User: The target is a bacterial diguanylate cyclase.

Target sequence: MEQSRRSGIPMTLLALDLDWFKSINDSLGHQAGDAALRGVADILRARIRRSDRAFRIGGEEFLTFLYGADAERGRQIAEDLRNAVASKPLVPGRPITVSIGVAAYSGDQNWEQWLNRCDQNLYGAKAAGRNAVVG

Starting antibody Fv, numbered sequentially along each chain: VH: QVQLKESGPGLVAPSQSLSITCTVSGFDPEYRSINWVRQPPEKGLEWLGMIDDEGFSFYNSALKSRLSITKDNSKSQVFLKMNSLQTDDTARYYCAMTLLGGILRYWGQGTLVTVSA VL: NIMMTQSPSSLAVSAGEKVTMSCKSSQSVTDPFEGLNYLAWYQQKPGQSPKLLIYWASTRKSGVPDRFTGSGSGTDFTLTINSVQTEDLAVYYCHQTLSGSTFGGGTKLEIK

Predicted starting complex, target first:
Amino acid sequence: MEQSRRSGIPMTLLALDLDWFKSINDSLGHQAGDAALRGVADILRARIRRSDRAFRIGGEEFLTFLYGADAERGRQIAEDLRNAVASKPLVPGRPITVSIGVAAYSGDQNWEQWLNRCDQNLYGAKAAGRNAVVG
Amino acid sequence: QVQLKESGPGLVAPSQSLSITCTVSGFDPEYRSINWVRQPPEKGLEWLGMIDDEGFSFYNSALKSRLSITKDNSKSQVFLKMNSLQTDDTARYYCAMTLLGGILRYWGQGTLVTVSA
Amino acid sequence: NIMMTQSPSSLAVSAGEKVTMSCKSSQSVTDPFEGLNYLAWYQQKPGQSPKLLIYWASTRKSGVPDRFTGSGSGTDFTLTINSVQTEDLAVYYCHQTLSGSTFGGGTKLEIK
Repeated sequence: MEQSRRSGIPMTLLALDLDWFKSINDSLGHQAGDAALRGVADILRARIRRSDRAFRIGGEEFLTFLYGADAERGRQIAEDLRNAVASKPLVPGRPITVSIGVAAYSGDQNWEQWLNRCDQNLYGAKAAGRNAVVG
Repeated sequence: QVQLKESGPGLVAPSQSLSITCTVSGFDPEYRSINWVRQPPEKGLEWLGMIDDEGFSFYNSALKSRLSITKDNSKSQVFLKMNSLQTDDTARYYCAMTLLGGILRYWGQGTLVTVSA
Repeated sequence: NIMMTQSPSSLAVSAGEKVTMSCKSSQSVTDPFEGLNYLAWYQQKPGQSPKLLIYWASTRKSGVPDRFTGSGSGTDFTLTINSVQTEDLAVYYCHQTLSGSTFGGGTKLEIK
């Protein structure tokens, strides 16, 4: 983070949450839920670079660090991810969507402030009706 | 500012039901997960269950048959109900909000419930 | 069901001493996707609600003094306090959330 601020190399954080994931497990079983998670993970890995990092931080939550992406690029990557998930038949007969919070590193005192801004934007995406990008 | 406050009956007779209300502010429970944790006097923490942002409830398997967690998003309230109370259910009951991966970032003060004849 | 075992159950040390406490899980709490450890540490001072100290095994919550260090992975985790202060009198709990949610039994720290 400090190196990015001083050198001008941007960094952007994405927080992703699968919409209505419990409903997938309840109506179609655990194997369908697992397929949805693998499908989203595969889409995510295919669309980030080797310098980027992605983590699953909960059962249906992902956190992604985009090294070298400014706010606009980060937003575009997030929207591309949202569209890819929405358009791909990851679970037969059940559309899968994600909500995404985006936060470019900017003026944050520490990692926790950056994460909190990103998490608040994810909250905003859910409040906007899910299947949305905020940030 | 995120705040959680538990409100409960204080004293309950054995075999009766417990109802505790968690009133939240600084966030909308429609978009956050809320957990319930209890602590008997002089003992450790025990996770009871949670309700997620989408309204699905999850429970400690050892207590599942006696627990119900529900919410009223319009009132910013989450409810814990526990049936068939016994004296060993005496504890301080907390609600807590998660931020990431089950991490309990914000806790209420807890409310003491004593189960006694 | 993942069981969490903390040791020791209690200890007493003098201010300025180093303290190490253990948390062990019955199964790995490391996420198989990216290796993140779903392990947190909470501090509970007398008469207070628990407070988050460390999450993901080693990440300090903002505002937590750097004398608190979390380490470990898989099934074995450690909380270290490098120079104990009198205000560190508390019970410390580990907590896993990989599968369900389970607290350890706690380690009570007293200052002589």

Expert: Every structure and every effect on binding here is a model's prediction, not a measurement.

User: What does VL Y38L do?

Expert: VL Y38, in CDR-L1, lies against target R56, I57 and G58 and hydrogen-bonds to the backbone of R56 and G58. The predicted effect of the edit is positive, and this mutant becomes the current lead. Leucine keeps only the contact with I57, while VH F56 picks up target D26. A compact aliphatic side chain may suit I57 well enough to make the hydrogen bonds dispensable.

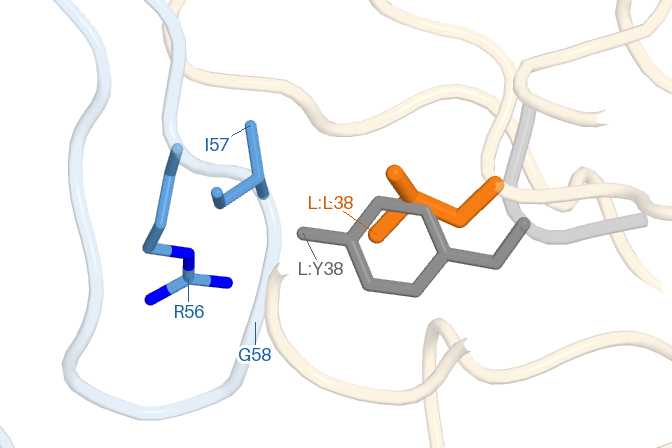
VL Y38L beside target R56, I57 and G58, with the old side chain in gray, the new one in orange and target residues in blue. Throughout, dashed lines are the polar contacts of just the one model drawn; only those that persist from model to model count as bonds in the text.

User: What about adding VH L99K?

Expert: VH L99, in CDR-H3, only grazes target D119. With lysine the design is more likely to bind, by the model, so the current lead now carries both edits. The lysine rests against D119, forms a salt bridge with it and hydrogen-bonds to target N116, although VH R32 gives up a hydrogen bond to target Q120. A long, positive side chain probably matches this polar, acidic stretch of helix better than leucine does.

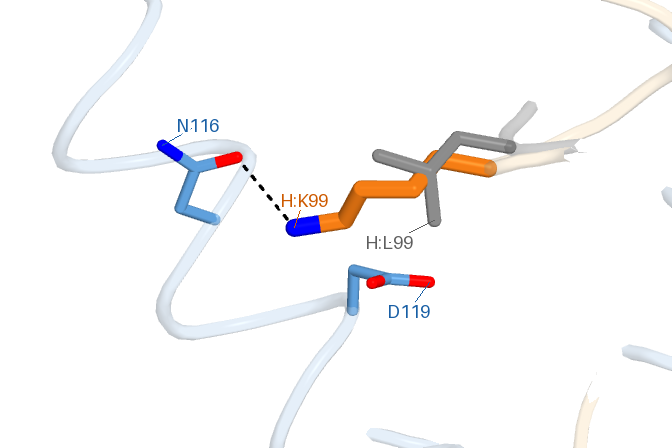
VH L99K with target N116 and D119.

User: How does VH Y31S fare?

Expert: VH Y31, in CDR-H1, sits on target Y123, K126 and A127. The predicted effect is strongly negative, and tyrosine stays. The model cannot place this mutant with confidence, so there are no new contacts to describe. Presumably serine is too small to cover the helix surface that the ring spans.

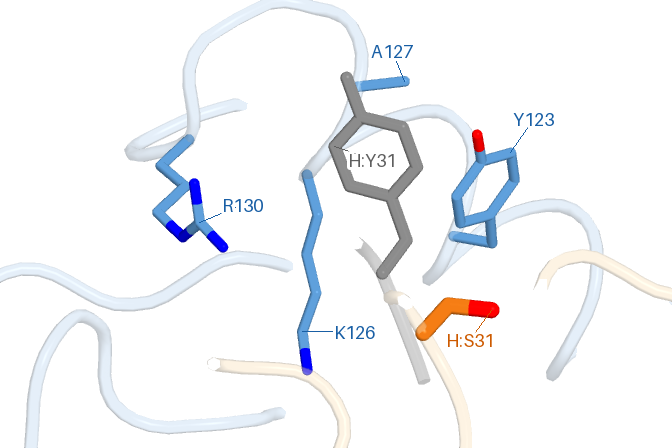
VH Y31S near target Y123, K126, A127 and R130.

User: And VH F56Y?

Expert: VH F56, in CDR-H2, leans on target K22, S23 and D26. The predicted effect is neutral, leaving the current lead as it is. Tyrosine touches the same residues, while VH L100 loses its contact with target I57. The shared ring seems to do the work, with the hydroxyl adding nothing evident.

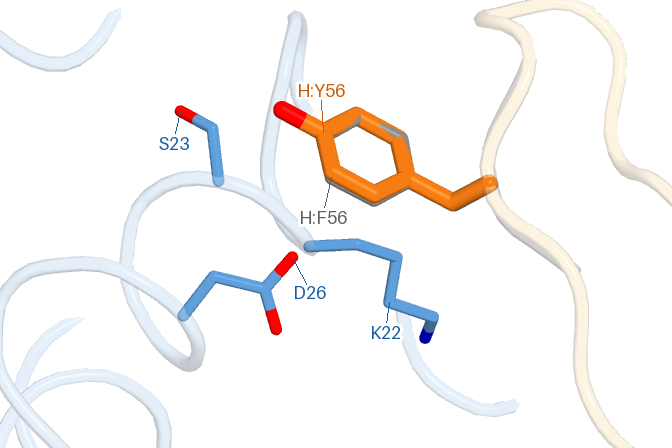
VH F56Y alongside target K22, S23 and D26.

User: What happens with VH D28N?

Expert: VH D28, in CDR-H1, hydrogen-bonds to target Y123 through its own backbone. This mutant is about as likely to bind as the current lead, by the model, and is not carried forward. Asparagine makes the same bond, which probably explains why the side chain's charge matters so little.

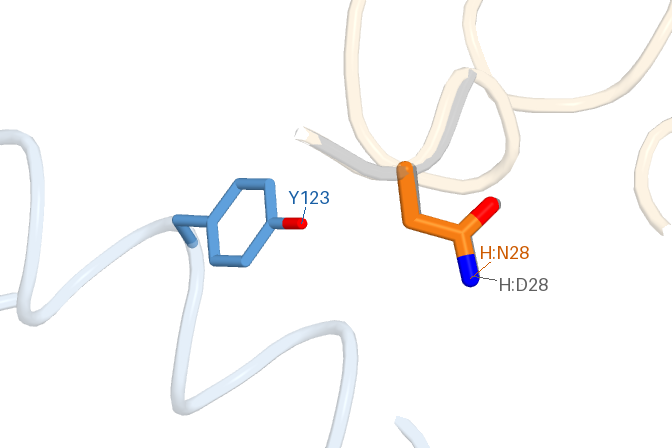
VH D28N next to target Y123.

User: What about its neighbor, with VH F27L?

Expert: VH F27 makes only glancing contact with target Y123. Here the predicted effect is negative, so phenylalanine remains. Leucine has no consistent contact with the target, and the salt bridge from VH K99 to target D119 disappears. Since the original ring touches so little, its role may be to support the shape of CDR-H1.

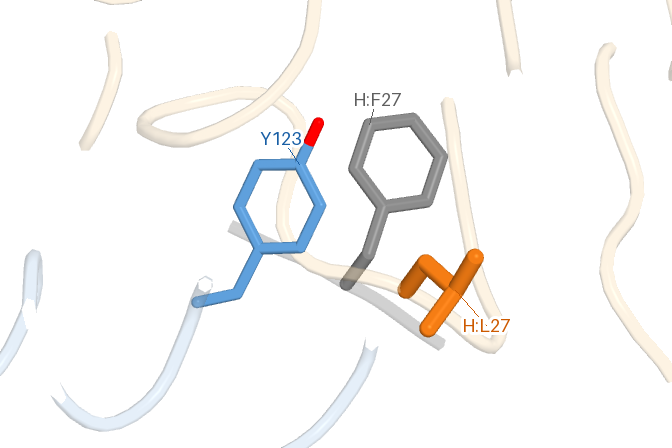
VH F27L and target Y123.

User: What does VH G101P do?

Expert: The backbone of VH G101, in CDR-H3, hydrogen-bonds to target E61. Proline makes the design far less likely to bind, by the model, and the edit is dropped. No reliable binding arrangement emerges. Proline lacks a backbone NH and restricts the chain's angles, either of which could spoil the approach to E61.

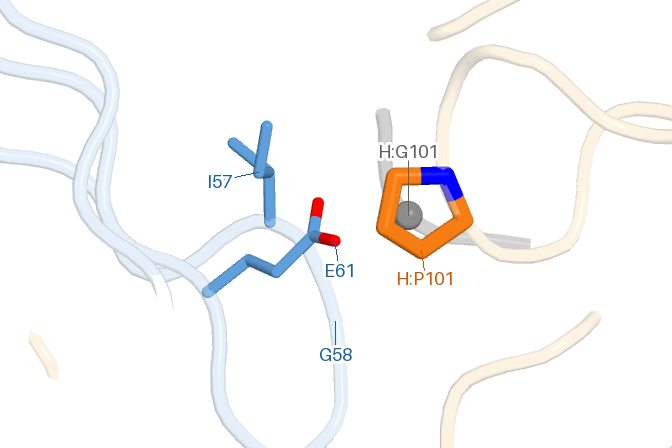
VH G101P near target I57, G58 and E61.

User: How about VL E34S?

Expert: VL E34, in CDR-L1, forms a salt bridge with target R45 and lies against target A54 and F55. The predicted effect is essentially nil, and the current lead keeps glutamate. Serine stays in touch with F55 and hydrogen-bonds to the backbone of target R56. That bond may offset the lost salt bridge, or the bridge may contribute little in the first place.

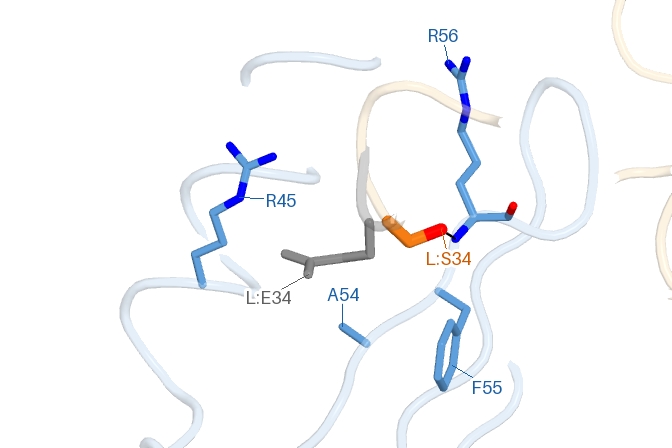
VL E34S with target R45, A54, F55 and R56.

User: And VL K61N?

Expert: VL K61, in CDR-L2, just brushes target E112. By the model, the mutant is neither clearly more nor less likely to bind, so it is set aside. Asparagine brushes E112 too, and VH R32 regains its hydrogen bond to target Q120. A positive charge appears unnecessary here.

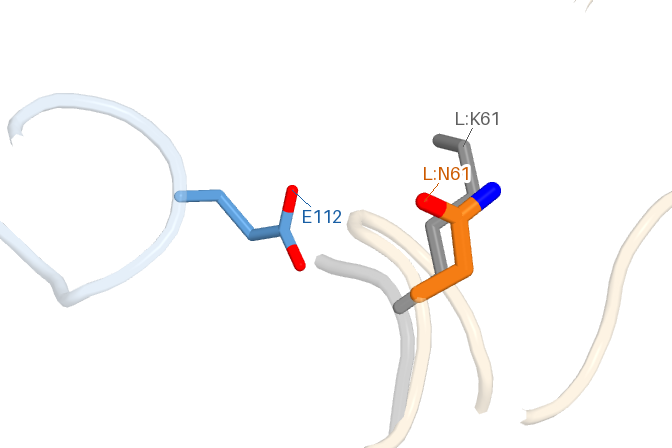
VL K61N beside target E112.

User: What comes of VH K99D?

Expert: In the current lead, VH K99 hydrogen-bonds to target N116 and pairs with target D119. The edit has a large negative predicted effect, and lysine is retained. Aspartate loses those bonds and hardly reaches D119. It is shorter and carries the same charge as D119, which plausibly makes it a poor fit where lysine improves on leucine.

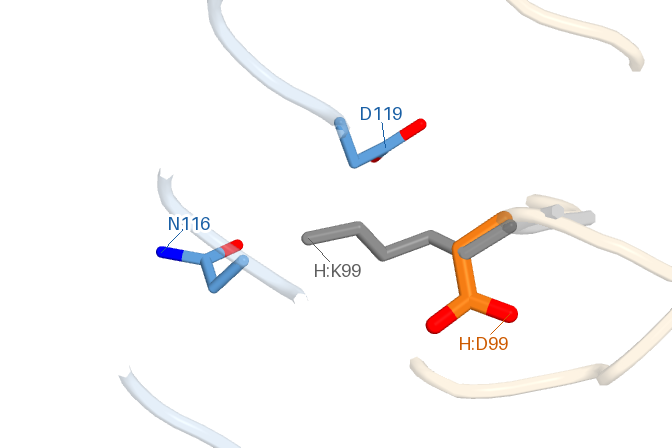
VH K99D facing target N116 and D119.

User: What about VH R32Y?

Expert: VH R32, in CDR-H1, makes a salt bridge with target D119 and rests on target Y123. The mutant is much less likely to bind, by the model, so arginine stays. Tyrosine still meets Y123 and hydrogen-bonds to D119. Because both partners are kept, the likely problem is that a neutral hydroxyl cannot stand in for the charge pair.

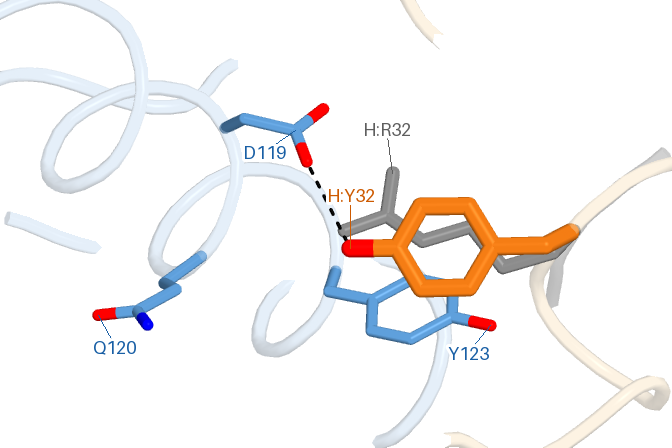
VH R32Y among target D119, Q120 and Y123.

User: How does VH F27W compare?

Expert: It replaces the same VH F27 that skims target Y123. The predicted effect is negative, and the current lead is unchanged. Tryptophan presses more fully on Y123, but the backbone hydrogen bond from VH D28 to that residue is lost. With both a smaller and a larger side chain doing worse, phenylalanine may be the size that holds this loop in position.

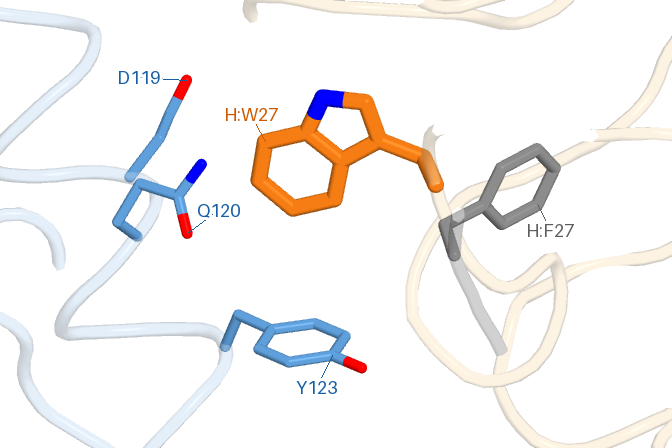
VH F27W near target D119, Q120 and Y123.

User: What does VH G102P do?

Expert: VH G102, in CDR-H3, has only a faint contact with target I57. This mutant is more likely to bind, by the model, and takes over as the current lead. Proline lightly touches target I57, G58 and E61. VH L100 gains contact with target A15, while VH K99 loses its salt bridge to target D119. These shifts do not clearly explain the gain, though proline may stiffen the loop in a useful shape. Unlike VH G101, this glycine has no hydrogen bond to the target to lose.

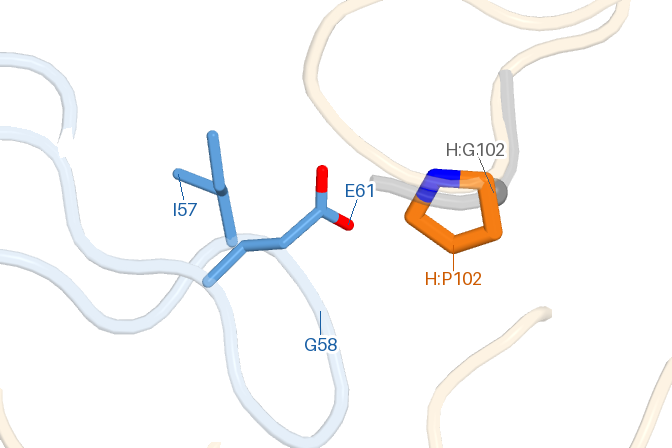
VH G102P by target I57, G58 and E61.

User: And VL F33Y?

Expert: VL F33, in CDR-L1, nestles among target A41, R45, A54, F55, R56 and F62. The predicted effect is about neutral, so the edit is not adopted. Tyrosine keeps all of these contacts except R45, suggesting that either ring can fill this largely hydrophobic site.

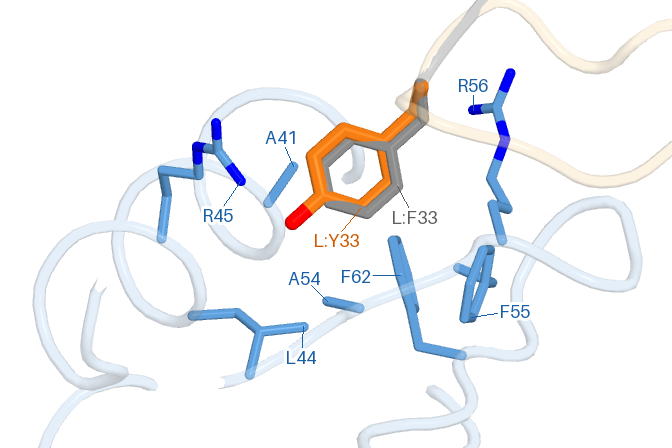
VL F33Y amid target A41, L44, R45, A54, F55, R56 and F62.

User: What happens with VL K61E?

Expert: VL K61 is still only in light contact with target E112. The predicted effect is sharply negative, and lysine is kept. Glutamate puts a negative charge close to E112, and backbone hydrogen bonds vanish from VH D28 to target Y123 and from VH E30 to target R130. Since neutral asparagine is tolerated, repulsion is a likelier cause than the loss of lysine's charge.

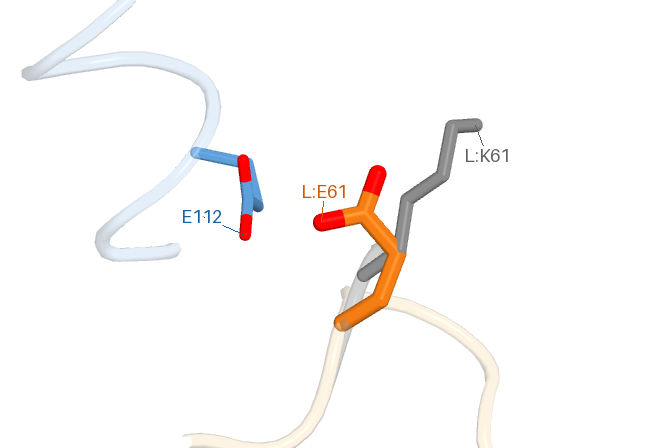
VL K61E next to target E112.

User: Which design is best overall?

Expert: The one carrying VL Y38L and VH L99K/G102P. By the model, it is far more likely to bind than the starting design, and its interface is predicted with confidence.

Final sequence: VH: QVQLKESGPGLVAPSQSLSITCTVSGFDPEYRSINWVRQPPEKGLEWLGMIDDEGFSFYNSALKSRLSITKDNSKSQVFLKMNSLQTDDTARYYCAMTKLGPILRYWGQGTLVTVSA VL: NIMMTQSPSSLAVSAGEKVTMSCKSSQSVTDPFEGLNLLAWYQQKPGQSPKLLIYWASTRKSGVPDRFTGSGSGTDFTLTINSVQTEDLAVYYCHQTLSGSTFGGGTKLEIK

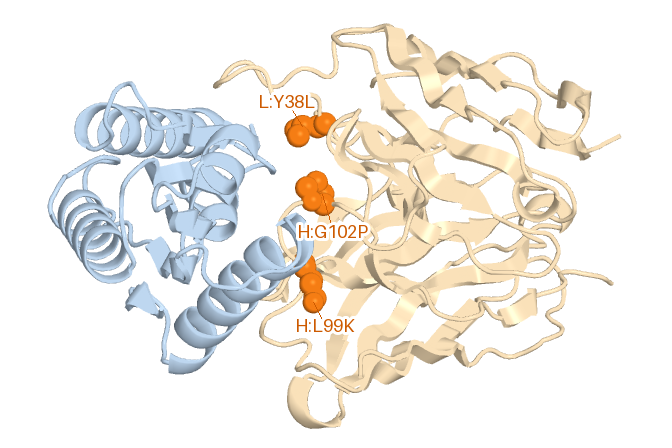
The whole final complex, with the target in pale blue, the binder in pale orange and the side chains that differ from the start as orange spheres.

User: So what does this target want from a binder?

Expert: Along the target helix running through N116, D119 and Y123, the predictions favor arginine at VH 32 to pair with D119, lysine at VH 99 to reach N116 and D119, and a large ring at VH 31 over Y123, K126 and A127. Phenylalanine is the preferred residue of those tried at VH 27.

Around target I57 they favor hydrophobic side chains, with leucine preferred to tyrosine at VL 38. In CDR-H3 they favor glycine at VH 101, whose backbone bonds to target E61, followed by proline at VH 102. Phenylalanine and tyrosine serve about equally at VL 33, near target F55 and F62, and at VH 56, against target K22. VH 28 tolerates asparagine, and VL 34 tolerates serine.

The modelled interface also uses VH D53 and E54 against target R130, VL D31 against target R56, and VH L100 and VL W56 against target I57, though no edit tests them.

The predictions disfavor acidic residues at VH 99 and VL 61, which face target D119 and E112, as well as serine at VH 31, tyrosine at VH 32, leucine or tryptophan at VH 27, and proline at VH 101.